Editing an antibody Fv against a CBS domain-containing protein from Bacillota

Target sequence: MNILVLLIPKSQVEFVEDTFTIRQTIEKMSHHHYSAIPVINGKGEYVGTIKEGDLLWYIKENCDLNYKNAEHICIKEINRIKDNIAINSRQTVEELLDLSMEQNFIPVVDDFNHFIGIVTRKSIIKYLIKNKN

Starting Fv: VH: QVQLQQSGAELVKPGASVKLSCKASGYTFTSYYMNWVRQRPEQGLEWIGWIYPASGKTQYNEKFKGKATLTTDTSSSTAYMQLSRLTSEDSAVYFCARRESFNSDVYWGQGTLVTVSA VL: DIVMTQSPATLSVTPGDRVSLSCRASQSIIGYIHWYQQKSHESPRLLIKYPSQRASGIPSRFSGSGSGSDFTLSINSVEPEDVGVYYCQNVYSKAYTFGAGTKLELK

Predicted starting complex, target first:
């Protein structure tokens, strides 16, 4: 089964650019109630995932951060514990099962690492439940 | 523009200690893990450990616990590795490397040659 | 610690050849792998992260694949400039161990 049947296309996905500030990222994540958000660069390539834990850890380890300073610090400065692993659009749903246990969403990219959308853990679970019966 | 400038070559006797430095520029030093990697002659890369400069937290490869000690001086944006109780097995090139960022590269220093010779 | 086993140790090729370099982890690392290229007398250069994402500026002839414990770096048309040693690295666990390397050389 091709993963494209489960794809949420880029046009329907909230993401941030690697030029976003910490404040812009927090505001976008909180507006959409996201615990994690994909990051792309100016070429449309998937470059990583910012998670709430990364932001909290940055604040804890960098005691001078406040909301005003967050307007001036680019998310490029945030160390990330683990980026979500992206998959190629040609892969199958069965190949994603172990990864879905680790990630709430799986970024999907083309052969040039351009971000084309995501597959969610929820959609994988729904697919498996439906095809079980 | 990210640069990691490592200290010069070291020639030391067995049993001695040496302290290597890695001076960072072109980025916010405290925001990124600094890794250290050993490469012995005609051999592969060995991860030694990392330090997070903002907190001083470290993690070591078990092989290097007691051998390597990682520290930083945030005021000078410099990472240090002290190697103790040197033997000929410690003769190698030692690299510092910053973890990748959103610009998709891992930045490596030029390496410091340490030669342990009686 | 996770052991990364690379094969072959040396690969002799002609420009234009398609080659594959293998890396096996002693336990699942899911897809948290890096691939590096090191040319003679140079620092290593990141080629691939996680397991198929090319680093910035890496030519499209390089690709990565695999999951779990088995990973492959492929070069679909080797260029003379690709001579060097290729390392895989575990970036899943706290002990970020490297493989022993595969030396790529011209016939």
């Amino acid at each position: 089964m091709n993963i494209l049947v489960l794809l949420i296309p880029k046009s329907q996905v909230e993401f941030v650019e690697d030029t976003f500030t910490i404040r812009q990222t927090i505001e976008k994540m909180s507006h959409h109630h996201y615990s994690a958000i994909p990051v792309i660069n100016g070429k449309g390539e998937y470059v990583g995932t910012i998670k709430e834990g990364d932001l909290l850890w940055y604040i804890k380890e960098n005691c001078d951060l406040n909301y005003k300073n967050a307007e001036h610090i680019c998310i490029k400065e945030i160390n990330r514990i683990k980026d979500n692993i992206a998959i190629n659009s040609r892969q199958t749903v069965e190949e994603l099962l172990d990864l879905s246990m680790e990630q709430n969403f799986i970024p999907v990219v083309d052969d040039f690492n351009h971000f084309i959308g995501i597959v969610t853990r929820k959609s994988i679970i729904k697919y498996l439940i439906k095809n079980k019966n | 523009q990210v640069q990691l400038q490592q200290s010069g070559a070291e020639l030391v006797k067995p049993g001695a200690s040496v302290k290597l430095s890695c001076k960072a520029s072109g980025y916010t030093f405290t925001s990124y893990y600094m890794n250290w990697v050993r490469q012995r002659p005609e051999q592969g890369l060995e991860w030694i450990g990392w330090i997070y400069p903002a907190s001083g937290k470290t993690q070591y490869n078990e092989k290097f616990k007691g051998k390597a000690t990682l520290t930083t001086d945030t005021s000078s944006s410099t990472a240090y590795m002290q190697l103790s109780r040197l033997t000929s097995e410690d003769s190698a090139v030692y690299f510092c490397a910053r973890r990748e960022s959103f610009n998709s590269d891992v930045y490596w220093g030029q390496g410091t040659l340490v030669t342990v010779s009686a | 610690d996770i052991v990364m086993t690379q094969s072959p140790a040396t690969l002799s090729v002609t420009p234009g050849d398609r080659v594959s370099l293998s890396c096996r982890a002693s336990q699942s690392i899911i897809g948290y792998i890096h691939w590096y290229q090191q040319k003679s007398h140079e620092s290593p250069r990141l080629l691939i992260k996680y397991p198929s994402q090319r680093a910035s500026g890496i030519p499209s002839r390089f690709s990565g694949s695999g999951s779990g414990s088995d990973f492959t770096l492929s070069i679909n048309s080797v260029e003379p400039e690709d001579v060097g040693v290729y390392y895989c690295q575990n970036v899943y666990s706290k002990a970020y161990t490297f493989g022993a390397g595969t030396k790529l050389e011209l016939k």

All structures and binding outcomes here are computed predictions, not laboratory measurements. Antibody residues carry H: (heavy chain) or L: (light chain), and target residues have no prefix. Numbering runs sequentially along each chain, not by an antibody scheme.

At the starting site, H:Phe102 of CDR-H3 nestles among Asp18, Val39, Val47, Ile50, Ile75, Lys76 and Arg80. CDR-H1 meets Lys76, Glu77 and Asn79, while CDR-H2 faces Trp57 and Glu61. The light chain covers Lys82, Asp83 and Ile85 and reaches Glu102 and Asp111. Each variant is built on and compared with the best design so far, called the parent sequence.

1. I'm considering ordering H:Phe102→Tyr with L:Gly31→Val. Does it bind better or worse than the parent sequence? Far worse; predicted binding drops sharply. The variant cannot be placed reliably, so its contacts are unknown. The added hydroxyl may suit the partly hydrophobic pocket around H:Phe102 poorly, or valine may crowd CDR-L1 where glycine just grazes Ile85.

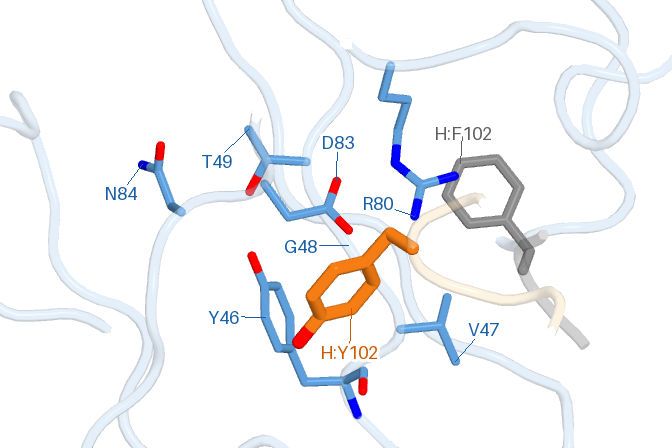
H:Phe102→Tyr laid onto the parent's pose, with the old side chain gray, the new one orange, and target residues including Val47, Arg80 and Asp83 blue. The close-ups each come from a single predicted structure, whose polar contacts are dashed; a bond that most other predictions lack is treated as absent in the text.

2. Is H:Tyr52→Leu with H:Lys57→His an improvement? No, predicted binding regresses. In CDR-H2, leucine keeps tyrosine's contact with Glu61 but loses Trp57. Histidine picks up Trp57 and removes a positive charge near Lys60, but gives up lysine's salt bridge to Glu61. The losses apparently outweigh the gains.

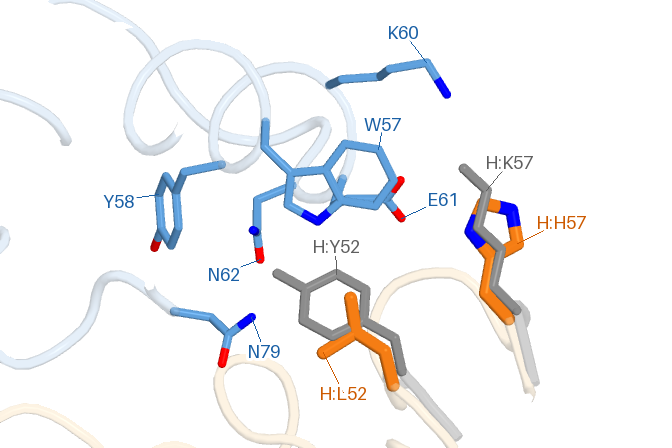
H:Tyr52→Leu and H:Lys57→His beside Trp57, Lys60 and Glu61.

3. How does H:Ser55→Lys with L:Tyr92→Glu look for binding? Very poor; modelled binding deteriorates greatly, and no dependable pose emerges. In the parent, H:Ser55 hydrogen-bonds to Glu61, and the backbone of L:Tyr92 in CDR-L3 bonds to Lys82. Both new charges look complementary to those partners, but nearby Lys60 and Glu102 could repel them.

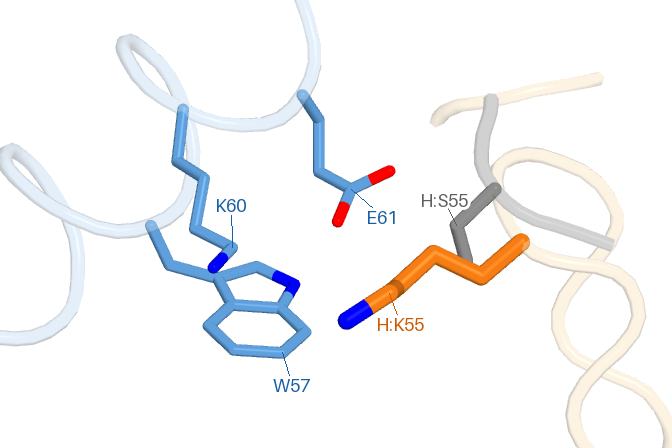
H:Ser55→Lys with Trp57, Lys60 and Glu61.

4. H:Thr30→Pro with H:Ser31→Asn would impair recognition of the target. True? Not true; predicted recognition stays about level. Proline loses threonine's faint contact with Asn62, while asparagine skims Tyr58, Asn62, Glu77 and Asn79 just as serine does. These CDR-H1 edits change little at the interface and are not kept.

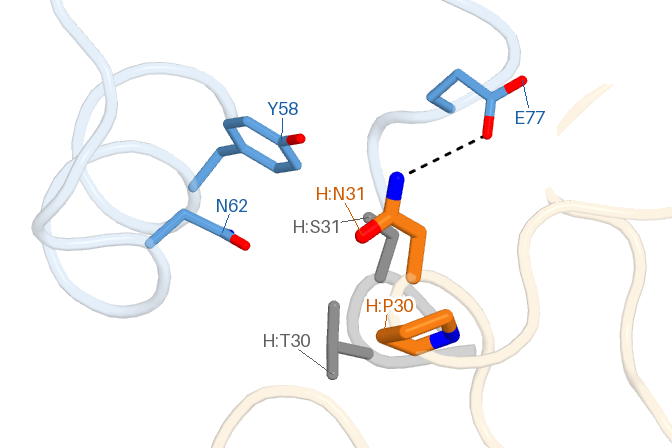
H:Thr30→Pro and H:Ser31→Asn near Tyr58, Asn62 and Glu77.

5. Would one expect L:Ile30→Val with L:Pro51→Tyr to bind less well than the parent sequence? No; better binding is predicted. Where proline in CDR-L2 hardly reaches Ile85, tyrosine rests against it and hydrogen-bonds to Gln91. Valine keeps Glu102 but loses Leu99. Elsewhere, H:Ser31 gains a hydrogen bond to Glu77 and H:Lys57 settles against Trp57. Tyrosine, using both ring and hydroxyl, is a plausible contributor, though neither edit is tested alone. Both carry forward.

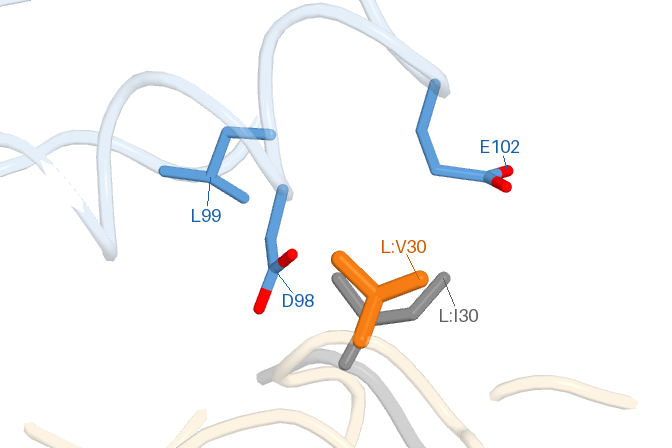
L:Ile30→Val beside Asp98, Leu99 and Glu102.

6. Suppose I order H:Lys57→Ile with L:Tyr50→Lys: is binding better or worse? Much worse in the prediction, which finds no trustworthy pose. In the parent, H:Lys57 lies against Trp57, and L:Tyr50 of CDR-L2 covers Asp83 and Ile85. Lysine could in principle pair with Asp83, but may be a poor substitute for a broad ring. The heavy-chain edit could also be responsible.

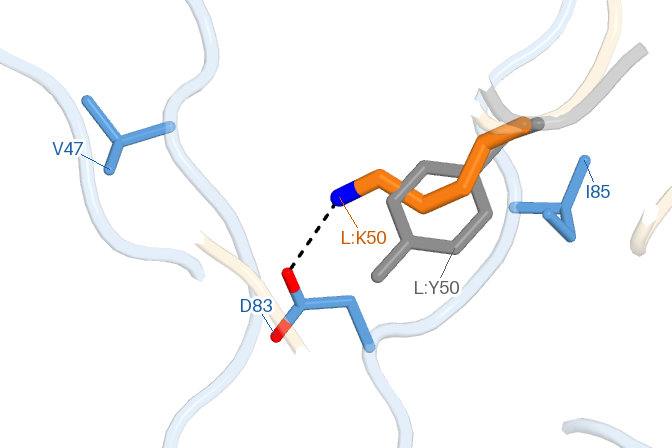
L:Tyr50→Lys with Val47, Asp83 and Ile85.

7. Does H:Thr28→Arg with H:Asn103→Tyr improve binding? No, it is a predicted regression. Arginine turns threonine's hydrogen bond with Glu77 into a salt bridge, and tyrosine in CDR-H3 firms up a marginal contact with Val47. These local gains do not explain the result. The cost may lie elsewhere, as H:Ser31 loses its bond to Glu77 and H:Lys57 leaves Trp57.

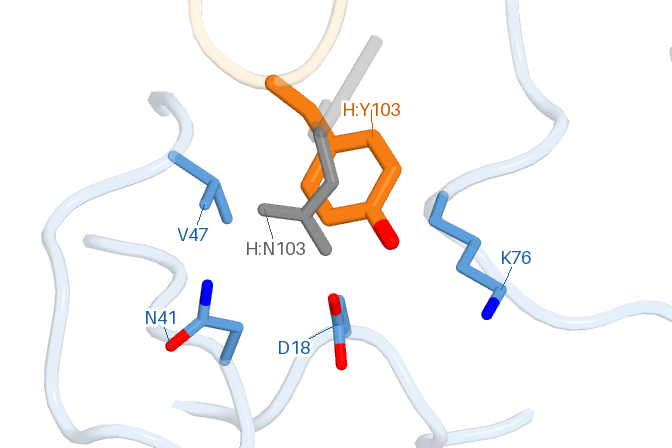
H:Asn103→Tyr near Asp18, Asn41, Val47 and Lys76.

8. How does H:Tyr32→Phe with L:Tyr92→Phe look? Unremarkable, with computed binding essentially unchanged. Lacking the hydroxyl, H:Phe32 trades a bond to the Lys76 backbone for packing against Glu77 and Ile78. L:Phe92 keeps its backbone bond to Lys82 and adds contact with Glu102. Other shifts may cancel: L:Tyr32 gains a bond to Gln103, H:Ser31 switches from Glu77 to Asn79, and H:Lys57 loses Trp57. The parent sequence stays.

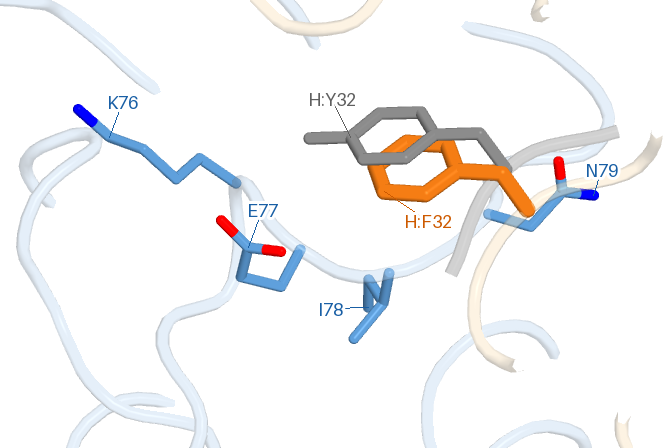
H:Tyr32→Phe with Lys76, Glu77, Ile78 and Asn79.

9. Is it true that H:Phe102→Lys with L:Arg54→Ser would impair recognition? True; predicted recognition is severely impaired. Of the whole pocket around phenylalanine, lysine touches only Lys76, abandoning Val39, Val47 and Ile75. Serine in CDR-L2 loses just a glancing contact with Asp111. The likelier cause is a charged chain failing to fill a site suited to a nonpolar ring, although the edits are not separated.

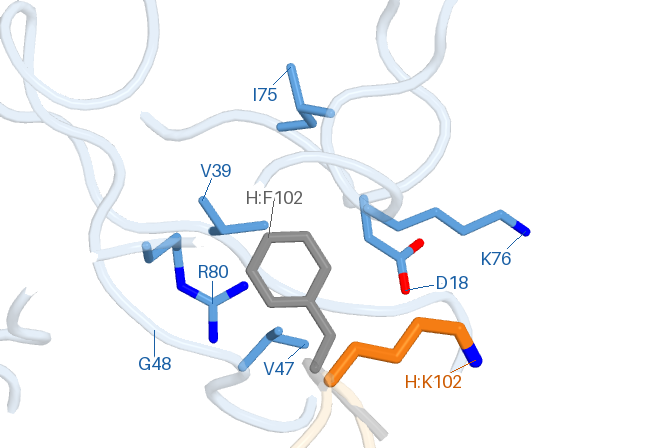
H:Phe102→Lys with Val39, Val47, Ile75, Lys76 and Arg80.

10. Should one anticipate weaker binding from H:Ser101→Ala with L:Tyr92→Phe? Yes, weaker binding is predicted. Alanine in CDR-H3 loses serine's light touch on Arg80. L:Phe92 again meets Glu102, but now without the backbone bond to Lys82. Since the same light-chain edit appears in the neutral variant 8, the missing serine hydroxyl may matter, though the partner edits differ.

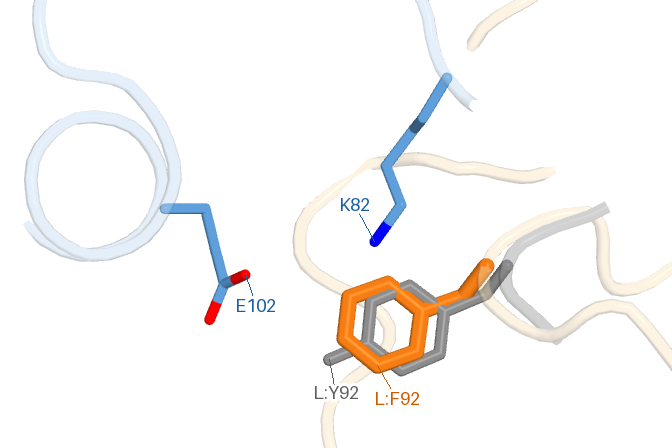
L:Tyr92→Phe beside Lys82 and Glu102.

11. Before I order H:Tyr33→Phe with L:Gly31→Pro, does it bind better or worse than the parent sequence? Far worse by prediction, with no reliable placement on the target. H:Tyr33 in CDR-H1 both leans on Asn79 and hydrogen-bonds to it, and phenylalanine has no hydroxyl to offer. Proline may also distort CDR-L1. As in variant 1, replacing L:Gly31 accompanies a large drop, suggesting that its small size or flexibility matters.

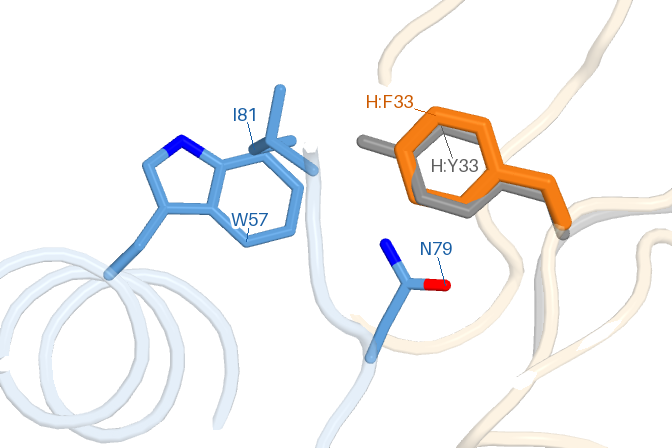
H:Tyr33→Phe laid onto the parent's pose, near Trp57, Asn79 and Ile81.

12. Does H:Tyr52→Ile with H:Lys57→Ile represent an improvement? No, modelled binding takes a step back. Tyrosine's packing against Glu61 and hydrogen bond to Asn62 give way to faint contacts with Trp57 and Glu61. H:Ile57 only brushes Trp57, where lysine rests against it, and H:Ser31 loses its Glu77 bond. The shorter, branched side chains probably lack the reach.

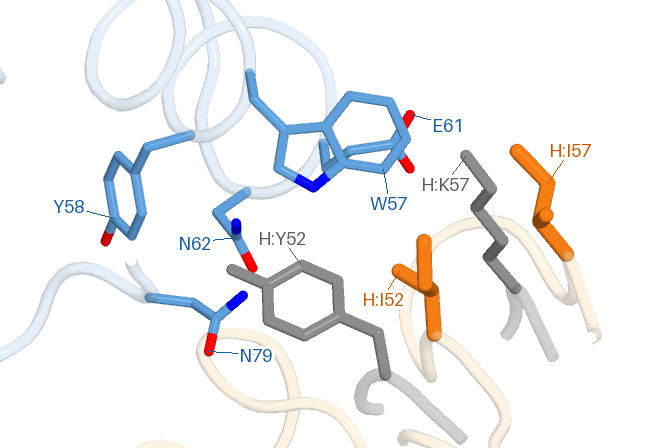
H:Tyr52→Ile and H:Lys57→Ile with Trp57, Glu61 and Asn62.

13. What is the outlook for H:Tyr32→Phe with H:Ser104→Asn? Promising: predicted binding improves. H:Phe32 again exchanges the Lys76 backbone bond for packing against Glu77. Asparagine in CDR-H3 just reaches Arg80 and Asp83, where serine has no lasting contact, and the H:Ser31 backbone gains a bond to Asn79. Comparison with variant 8 hints at a role for asparagine, but such modest contacts do not settle it. Both edits are kept.

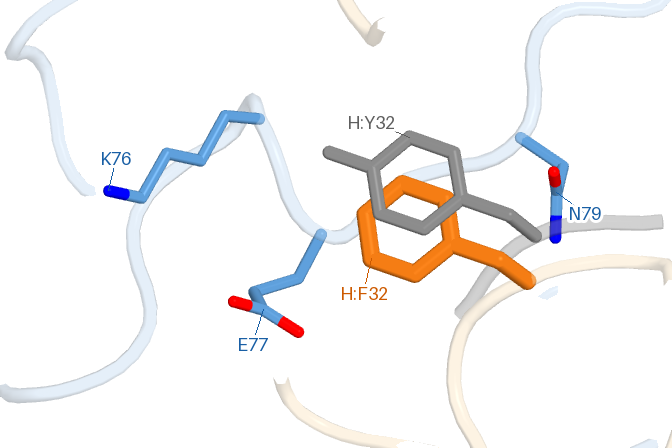
H:Tyr32→Phe beside Lys76, Glu77 and Asn79.

14. H:Ser55→Gly with L:Ser52→Leu would impair recognition. True? Not true; recognition is predicted to improve. L:Ser52 only grazes Ala86, whereas leucine lies against Ile87 and Asn88. Its neighbours gain hydrogen bonds, L:Tyr51 to Gln91 once more and to the Ala86 backbone, and L:Gln53 to the Tyr46 backbone. Glycine gives up serine's bond to Glu61, and heavy-chain bonds to Asn62 and Asn79 also go. A better-seated CDR-L2 may outweigh those losses. Both edits join the parent sequence.

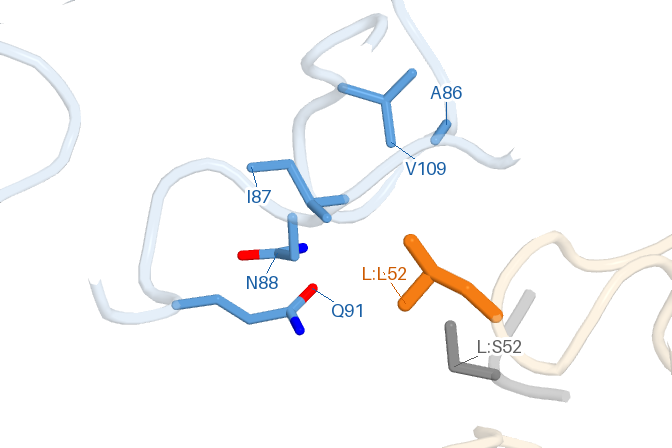
L:Ser52→Leu near Ala86, Ile87, Asn88 and Gln91.

15. Would one anticipate H:Ser31→Asp with H:Tyr52→Met to bind less well? Yes, far weaker binding is expected. Aspartate puts a negative charge beside Glu77, which neutral serine merely skims, and H:Thr28 loses its bond to that glutamate. Methionine holds neither of tyrosine's contacts, Glu61 or Asn79. Repulsion and the missing ring may both contribute, and the variant is dropped.

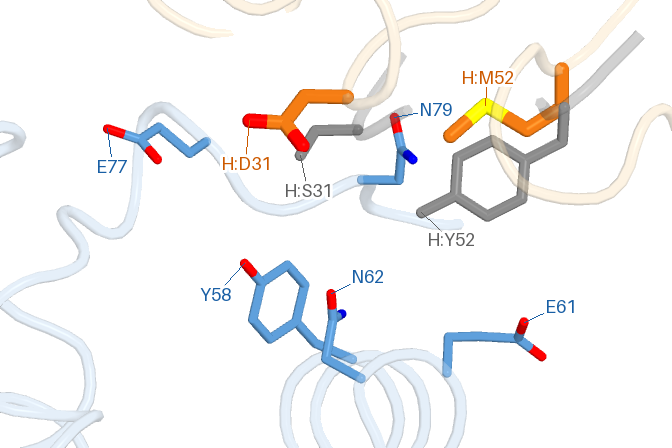
H:Ser31→Asp and H:Tyr52→Met with Glu61, Glu77 and Asn79.

The best design overall is variant 14, which carries H:Tyr32→Phe, H:Ser55→Gly, H:Ser104→Asn, L:Ile30→Val, L:Pro51→Tyr and L:Ser52→Leu. It is predicted to bind far better than the starting Fv, and its interface is modelled with confidence.

Final Fv: VH: QVQLQQSGAELVKPGASVKLSCKASGYTFTSFYMNWVRQRPEQGLEWIGWIYPAGGKTQYNEKFKGKATLTTDTSSSTAYMQLSRLTSEDSAVYFCARRESFNNDVYWGQGTLVTVSA VL: DIVMTQSPATLSVTPGDRVSLSCRASQSIVGYIHWYQQKSHESPRLLIKYYLQRASGIPSRFSGSGSGSDFTLSINSVEPEDVGVYYCQNVYSKAYTFGAGTKLELK

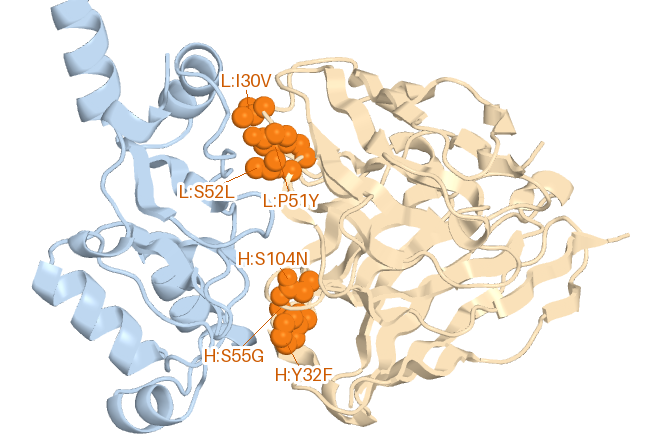
The whole final complex, with the target pale blue, the antibody pale orange, and side chains that differ from the start as orange spheres.

What, then, does this target want from a binder? Because the edits come in pairs, preferences at single positions are inferences. On the heavy chain, the predictions favor a nonpolar ring at H:Phe102, against Val39, Val47 and Ile75. Around it they favor hydroxyl-bearing residues that make hydrogen bonds: H:Ser101 to the Lys76 backbone, H:Tyr33 to Asn79 and H:Thr28 to Glu77. They also favor an aromatic H:Tyr52 against Glu61 and Asn79, since variants with leucine, isoleucine or methionine there all fall behind.

On the light chain, the predictions favor a cluster of rings around Ile85, made of L:Tyr32, L:Tyr50 and L:Tyr51, with hydrogen bonds to Asp83, Ala86 and Gln91. Hydrophobic L:Leu52 extends that patch to Ile87, while L:Gln53, L:Arg54 and L:Tyr92 add bonds involving backbone atoms.

The predictions disfavor variants with a hydroxyl or charge at H:102, an acid at H:31 beside Glu77, or a replacement for L:Gly31 or H:Lys57. Charges that merely look complementary, as at H:28, H:55, L:50 and L:92, appear only in variants with weaker predicted binding.